Fitting a nanobody to 3-methyladenine DNA glycosylase

A surface that mixes aromatic side chains, exposed backbone and charges of both signs poses a double problem: a binder must cover the nonpolar groups while giving partners to the polar groups it removes from water. The site considered here, on 3-methyladenine DNA glycosylase from Pseudomonadota, is such a surface, and the binder is a 123-residue nanobody. All structures and outcomes come from a prediction model, and no binding has been measured.

Target sequence: MALRSFTDIITETAALKGGMDAINARLITPKTPDEIRKIPSDRWLSAMTMCVFQAGFSWKVIENKWPNFETAYDGFDIGRWSMMHDEDIDRLMATDGLVAHAPKIRSVGPNAHFLCQIEEDHGTVGAWFADWQIADYCDNLRIVQKGGSRLGGKTGQMFLRRMGVDTLVFSNDVIKALGREGVVSKMPSSGKDFTSVQDAINQWHGETGRPLTQISQILALSVG

Starting nanobody: QLQLQESGPGLVKPSETLSLTCTVSGGPVLGEYVFGGWIRQPPGKGLEWIGDIYYEGLTDYNPSLENRVTISVDTSKNQFSLKLSSVTAADTAVYYCARKERDEDGRIESEVRGQGTLVTVSS

Folding the sequences together gives this model.
Amino acid sequence: MALRSFTDIITETAALKGGMDAINARLITPKTPDEIRKIPSDRWLSAMTMCVFQAGFSWKVIENKWPNFETAYDGFDIGRWSMMHDEDIDRLMATDGLVAHAPKIRSVGPNAHFLCQIEEDHGTVGAWFADWQIADYCDNLRIVQKGGSRLGGKTGQMFLRRMGVDTLVFSNDVIKALGREGVVSKMPSSGKDFTSVQDAINQWHGETGRPLTQISQILALSVG
Amino acid sequence: QLQLQESGPGLVKPSETLSLTCTVSGGPVLGEYVFGGWIRQPPGKGLEWIGDIYYEGLTDYNPSLENRVTISVDTSKNQFSLKLSSVTAADTAVYYCARKERDEDGRIESEVRGQGTLVTVSS
């Protein structure tokens, strides 16, 4: 019933993993709001696209090919690609050095459009992501997952993590840890599930001052 | 419990096609973080990676074999397969299928391998 303190979870995890030094070696510090705000819109589209292509595929193959993608997508200008049409898809499917996967190639148009809407509503893409608050995390995550193309599941969460946005990732280990703590027993899907998760991370952040990224990592370490 | 079992002919004539099937039980054959692969060990040599097959049917092959190898999946049977064309005596090996799972950072978190099956290329 009562949520266990995160300090207790940390203490237990340290005992499992050989002390706090072993844990701290794994922890990532997310980017500051100022650093996030400065990220140009084309970098957001590039990272989204990389995560979409990596999903369900070899990450190394995509990493090795990325200079080709940057060239073929002309540096990922969000205005240009929000106007993506069938001739673009045909050309990209035929371009040597890319991965010829029509649904992933096609995803770039809707994702560019999503980013253009953010820019219109918030001034810049980075400004919206920079203003994220921990108390709004689950709502904001759902906006990204629903507003983009092929950003559902873990793909959207990995995109946010790679951009340095403060994130909690619902890995199998994190879900297992959340189940142990009585928060959710599966991937959250209902509004009730997301409320339960949001309440837990609000409390755990308040207790420790830790970013969501580190809460997520410590939860994963506590079961693995 | 997750288990993999290789099946197929143990003897293949030179110039013909080696064909093997891997049947997965106890878990899905592919997933967003789950993929399949084939490796082999020629007599007296180390393990050689043949190739991997991923969730949406994309493949990644060992460049030294890519002109001769095809890996495919049948998700309805929870199986994936290997075809290696134009075999020679050098393709004699124990062939293993593997099911790999990676974590959220892309690192291989676990790998389950079949027991292996000897395929001899001989007249």

Residues are numbered sequentially along each chain, not by an antibody scheme. At the start, the nanobody's CDR2 lies against target loop residues G56, F57 and S58 and reaches target H101 and R150, while CDR3 meets the target's helical residues W59 and M158. Each variant is made from, and compared with, the best design so far, called the parent.

The first variant changes R to Q at position 102 in CDR3, and it scores above the starting design. Arginine rests against target W59, whereas glutamine hydrogen bonds to the backbone of target F57, suggesting that a shorter, neutral amide suits this loop. Elsewhere, binder E104 gains a salt bridge to target K154 and contact with target S171, binder Y55 loses a backbone hydrogen bond to target G56, and binder E109 no longer sits near the like charge of target D173. The variant becomes the parent.

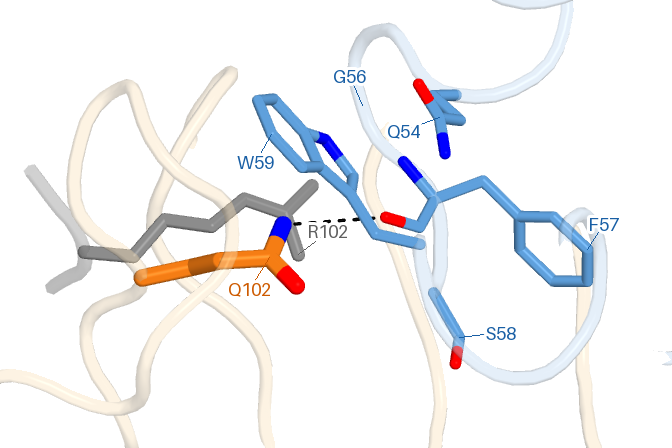
R to Q at position 102 beside target Q54 and G56 to W59, with the old side chain gray, the new one orange and target residues blue. In every panel, a dashed line is a polar contact in that particular model; the discussion ignores those that don't recur across predictions.

Combining L to K at position 58, T to Q at position 59 and D to Q at position 105 ranks far worse. The model cannot place this variant reliably. In the parent, binder L58 in CDR2 nestles among target F57, V99 and H101, while the other two residues make only glancing contacts. Burying a lysine charge there is a plausible cost, although the mutations are not separated.

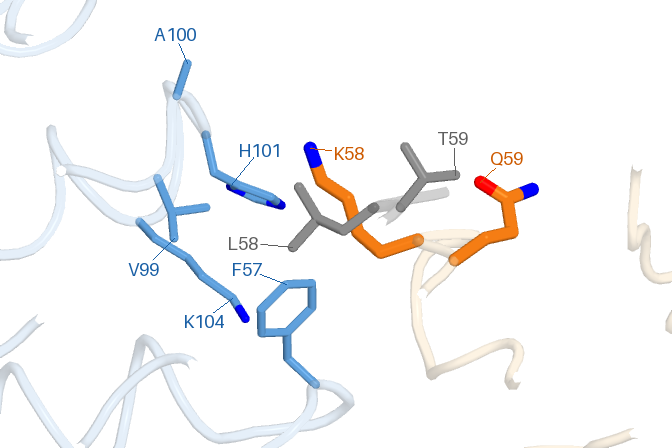
L to K at position 58 and T to Q at position 59, near target F57, V99 and H101.

Changing K to A at position 100 in CDR3 is computed to be strongly unfavorable. The lysine has no consistent contact with the target, and the variant has no dependable binding geometry, so contacts do not explain the loss.

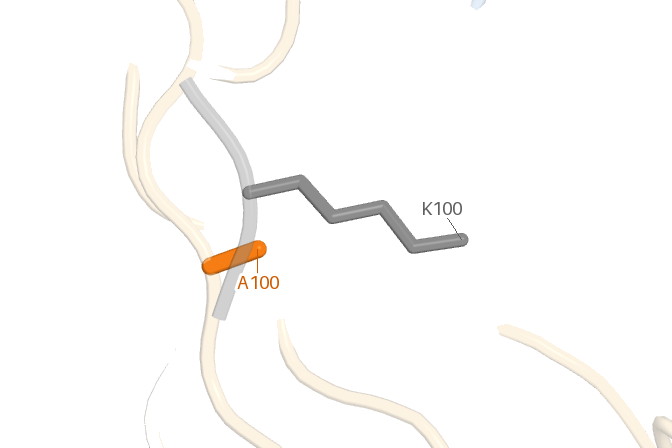
K to A at position 100, with no target residue close enough to draw.

With E to R at position 109 in CDR3, the design ranks about level with the parent. Glutamate has no regular partner, and arginine only brushes target N172, so the reversed charge apparently finds little to do. The parent keeps E109.

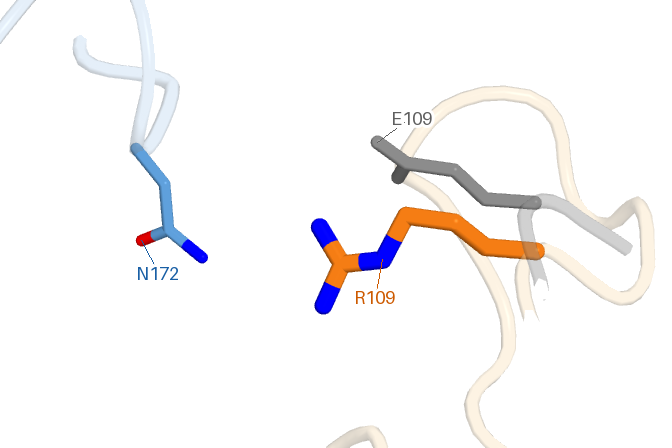
E to R at position 109, near target N172.

The next variant joins G to S at position 31, K to A at position 100 and D to E at position 105, and it is predicted to bind far better. Neither position 31 in CDR1 nor position 100 makes a lasting target contact, before or after. At position 105 in CDR3, aspartate only grazes target W59, but glutamate, longer by one methylene, lies against it. Binder D60 also gains contact with target V61, while binder E104 loses its salt bridge to target K154.

The added reach may help, but this comparison cannot apportion credit. It does show that context matters, since A100 was damaging alone. All three mutations enter the parent.

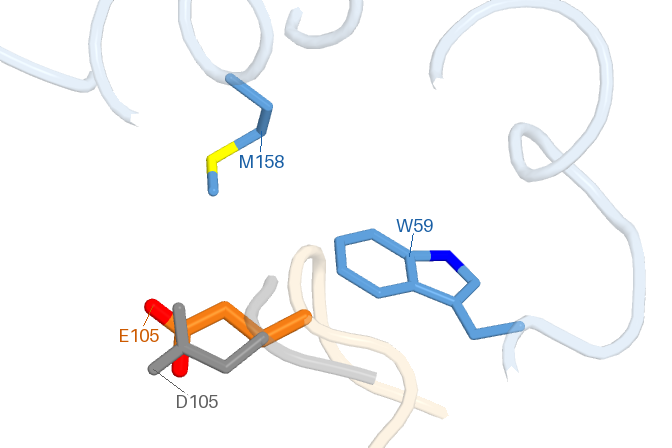
D to E at position 105, beside target W59 and M158.

A mutation of D to Y at position 60 in CDR2 scores far below this parent. Both side chains touch target V61. The visible changes are in CDR3, where binder E104 leaves target M158, regains its salt bridge to target K154 and hydrogen bonds to the backbone of target N172. The bulky ring may disturb how the nanobody sits, and the new polar contacts evidently do not compensate.

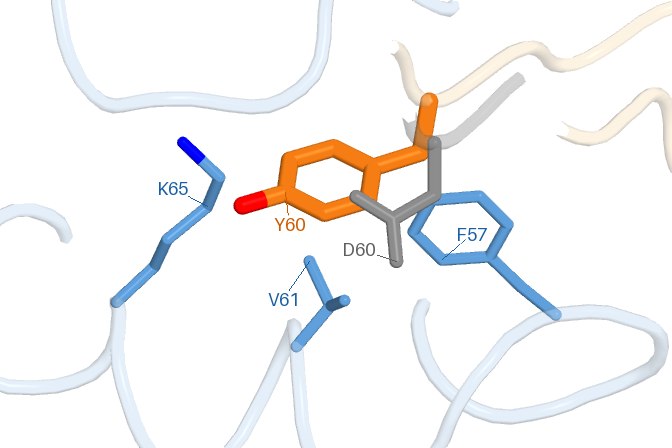
D to Y at position 60, near target F57, V61 and K65.

Together, Y to F at position 54, E to G at position 56 and E to D at position 104 rank far worse. In the parent, binder Y54 covers target G56 to S58, binder E56 touches target H101 and pairs with target R150, and binder E104 meets target M158 and S171. The variant removes a hydroxyl, deletes one carboxylate and draws back another. Any of these could matter, and its placement is too uncertain to show which.

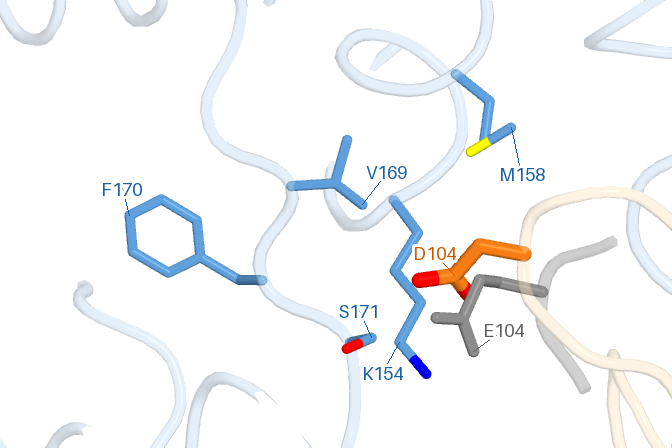
E to D at position 104, near target K154, M158 and V169 to S171.

A variant with Y to L at position 54, E to D at position 56 and L to T at position 58 is predicted to bind much worse. No well-defined complex emerges. All three CDR2 side chains shrink, which probably leaves less cover for target F57 and less reach toward target R150.

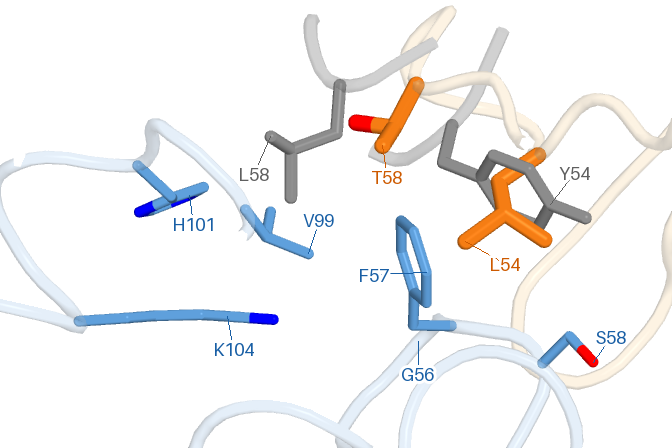
Y to L at position 54 and L to T at position 58, near target G56 to S58, V99 and H101.

The set of Y to V at position 54, E to Q at position 56 and T to V at position 59 is computed to be highly unfavorable. With the docking uncertain, only the parent's contacts offer clues. Valine lacks the broad ring that binder Y54 lays on the target loop, and glutamine keeps the size of glutamate without the charge that complements target R150.

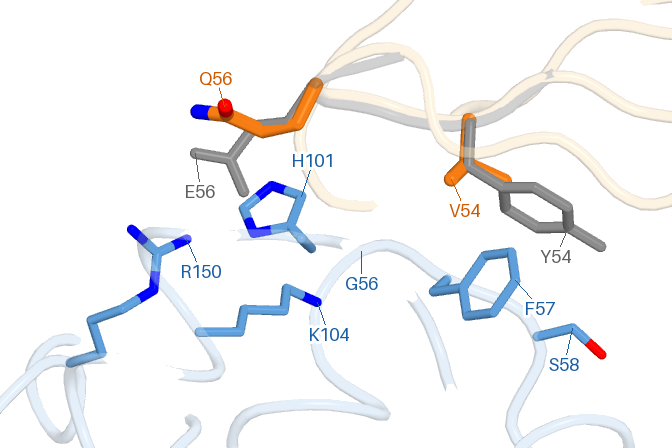
Y to V at position 54 and E to Q at position 56, overlaid on the parent's pose near target G56 to S58, H101 and R150.

Introducing E to P at position 56, D to R at position 60 and E to Q at position 105 gives a design that scores far below the parent. Its orientation is unresolved. The three lost acids face target R150, V61 and W59, respectively, and proline also constrains the CDR2 backbone, so several causes are possible.

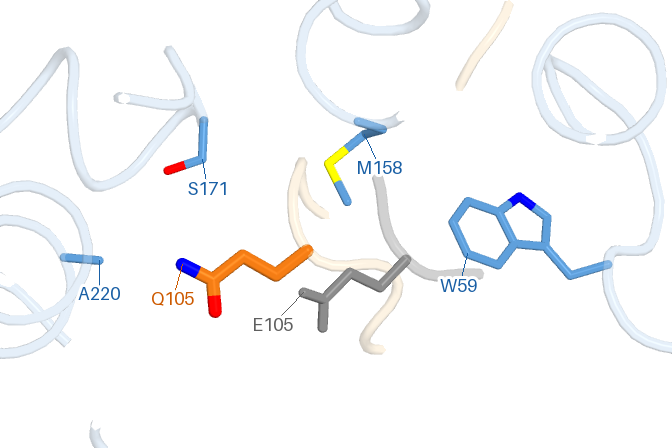
E to Q at position 105, overlaid on the parent's pose near target W59 and M158.

The variant carrying Y to H at position 55, E to L at position 56 and L to I at position 58 ranks much worse. It too cannot be positioned with confidence. Binder Y55 only skims target G56, so the likelier costs are removing the acidic partner of target R150 and changing the branching of the side chain against target F57 and V99.

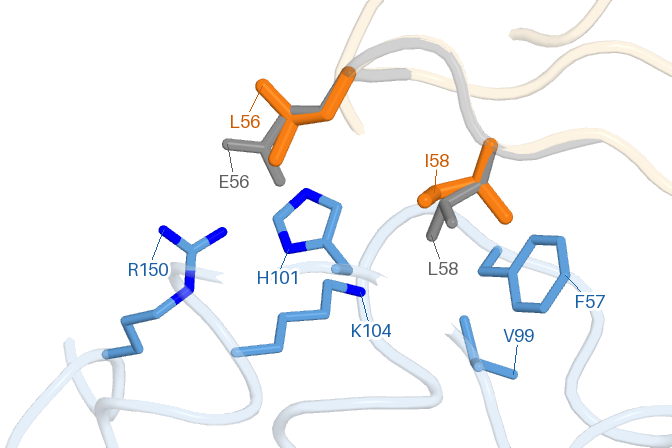
L to I at position 58 and E to L at position 56, overlaid on the parent's pose near target F57, V99, H101 and R150.

Reverting E to D at position 105 is predicted to weaken binding greatly. Aspartate makes only marginal contact with target W59 and M158, and binder D60 loses target V61. This variant isolates one member of the earlier triple mutation. Because the charge is unchanged, side-chain length appears to be what matters.

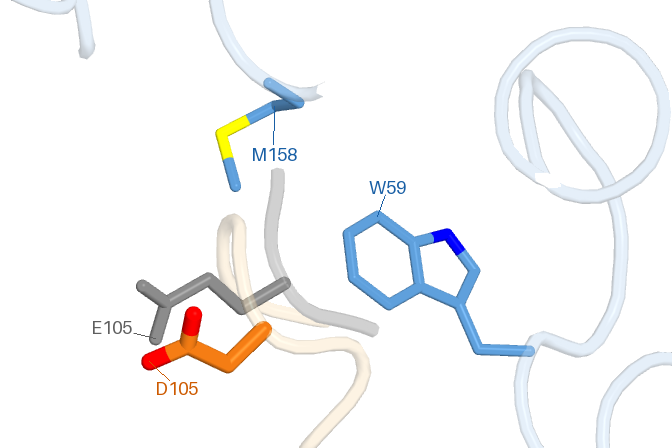
E to D at position 105, beside target W59 and M158.

Made in the current parent, E to R at position 109 is computed to be favorable. Glutamate has no regular target contact, but arginine now forms a salt bridge with D173, in a target helix. Binder E104 adds contact with target K154, and binder E105 with target M158. The same mutation was neutral before S31, A100 and E105 arrived, so that background may position CDR3 for the charges to pair. R109 is carried forward.

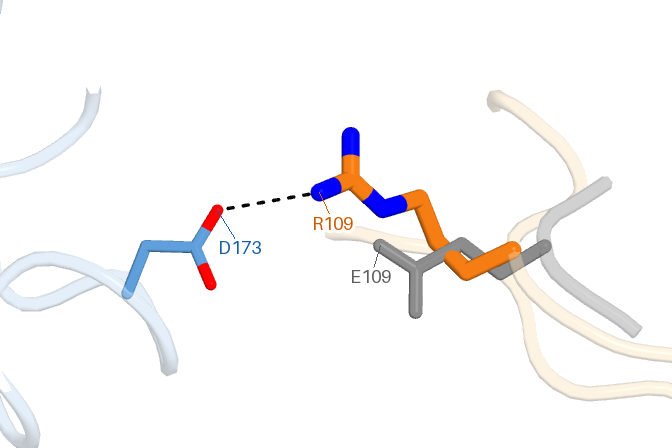
E to R at position 109, near target D173.

Substituting E to L at position 104 scores far below the new parent. Leucine still meets target K154 and S171 but trades target M158 for V169. Binder E105 loses target W59 and M158, and binder D60 loses target V61. A flexible acid near target K154 may help hold these other contacts in register.

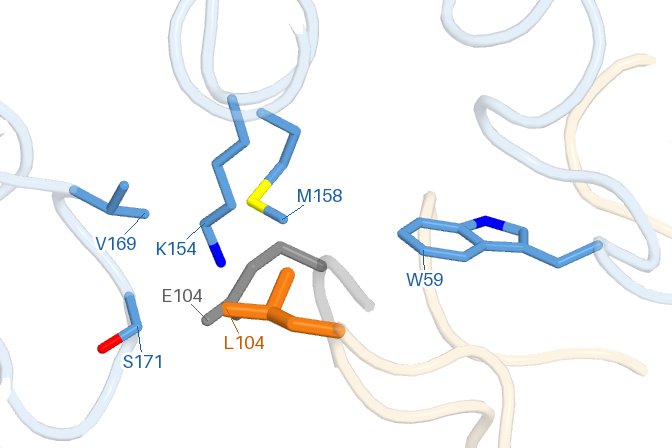
E to L at position 104, among target W59, K154, M158, V169 and S171.

On its own, Y to Q at position 54 ranks far worse. Tyrosine spans target G56 to S58, whereas the glutamine variant finds no convincing arrangement. A flexible amide seems a poor substitute for a flat ring against this loop.

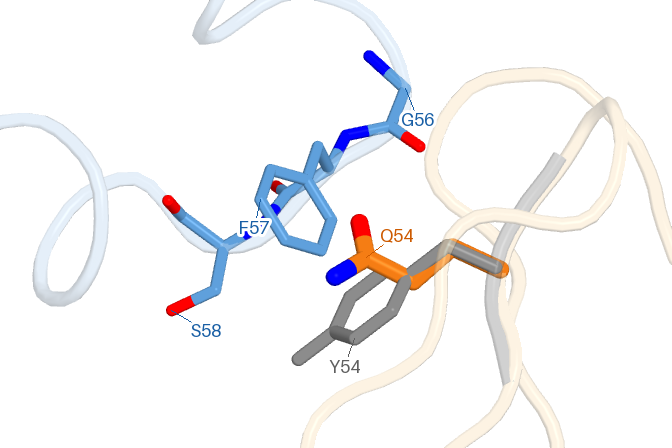
Y to Q at position 54, overlaid on the parent's pose near target G56, F57 and S58.

With Y to S at position 54, the nanobody is predicted to bind far worse. Serine retains only target F57, and the nanobody shifts: binder E32 makes a backbone hydrogen bond with target G56, and binder F35 meets target F57 and S58. Meanwhile, binder E104 loses target K154, and binder E105 loses target W59 and M158. Filling the space left by the ring apparently comes at the expense of CDR3.

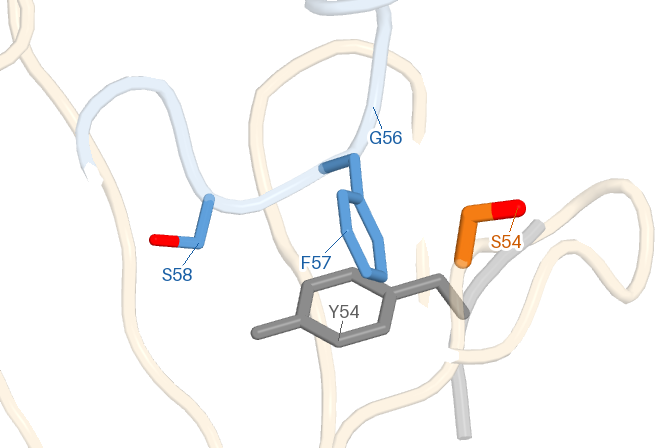
Y to S at position 54, beside target G56, F57 and S58.

The best design therefore carries S31, A100, Q102, E105 and R109. It ranks far better than the start, and its interface is predicted with confidence.

Final nanobody: QLQLQESGPGLVKPSETLSLTCTVSGGPVLSEYVFGGWIRQPPGKGLEWIGDIYYEGLTDYNPSLENRVTISVDTSKNQFSLKLSSVTAADTAVYYCARAEQDEEGRIRSEVRGQGTLVTVSS

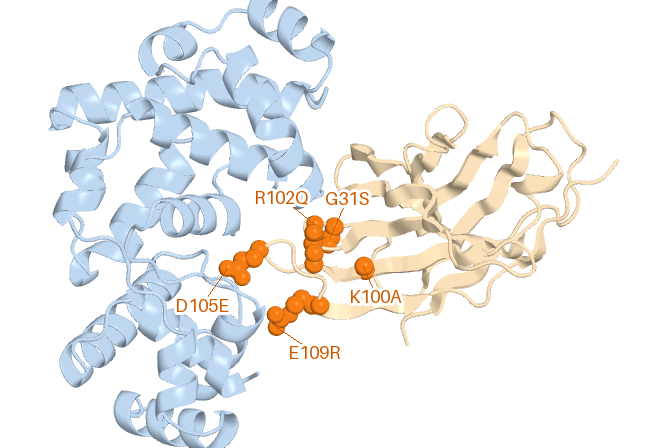
The final complex, with the target pale blue, the binder pale orange and side chains that differ from the start as orange spheres.

The predictions favor a binder that engages this site with both CDR2 and CDR3. In CDR2, they favor tyrosine at 54 over target G56 to S58 and the small aspartate at 60 beside target V61. Glutamate at 56 for target H101 and R150, and leucine at 58 for target F57 and V99, also appear useful, although both were changed only in combinations. In CDR3, they favor an amide at 102 for the backbone of target F57, glutamates at 104 and 105 to reach target K154, M158 and W59, and, in that setting, arginine at 109 opposite target D173. The changes to avoid, by these predictions, are replacing the ring at 54 with a smaller polar group, putting a bulky ring at 60 or leucine at 104, shortening the acid at 105, and altering several CDR2 contacts at once.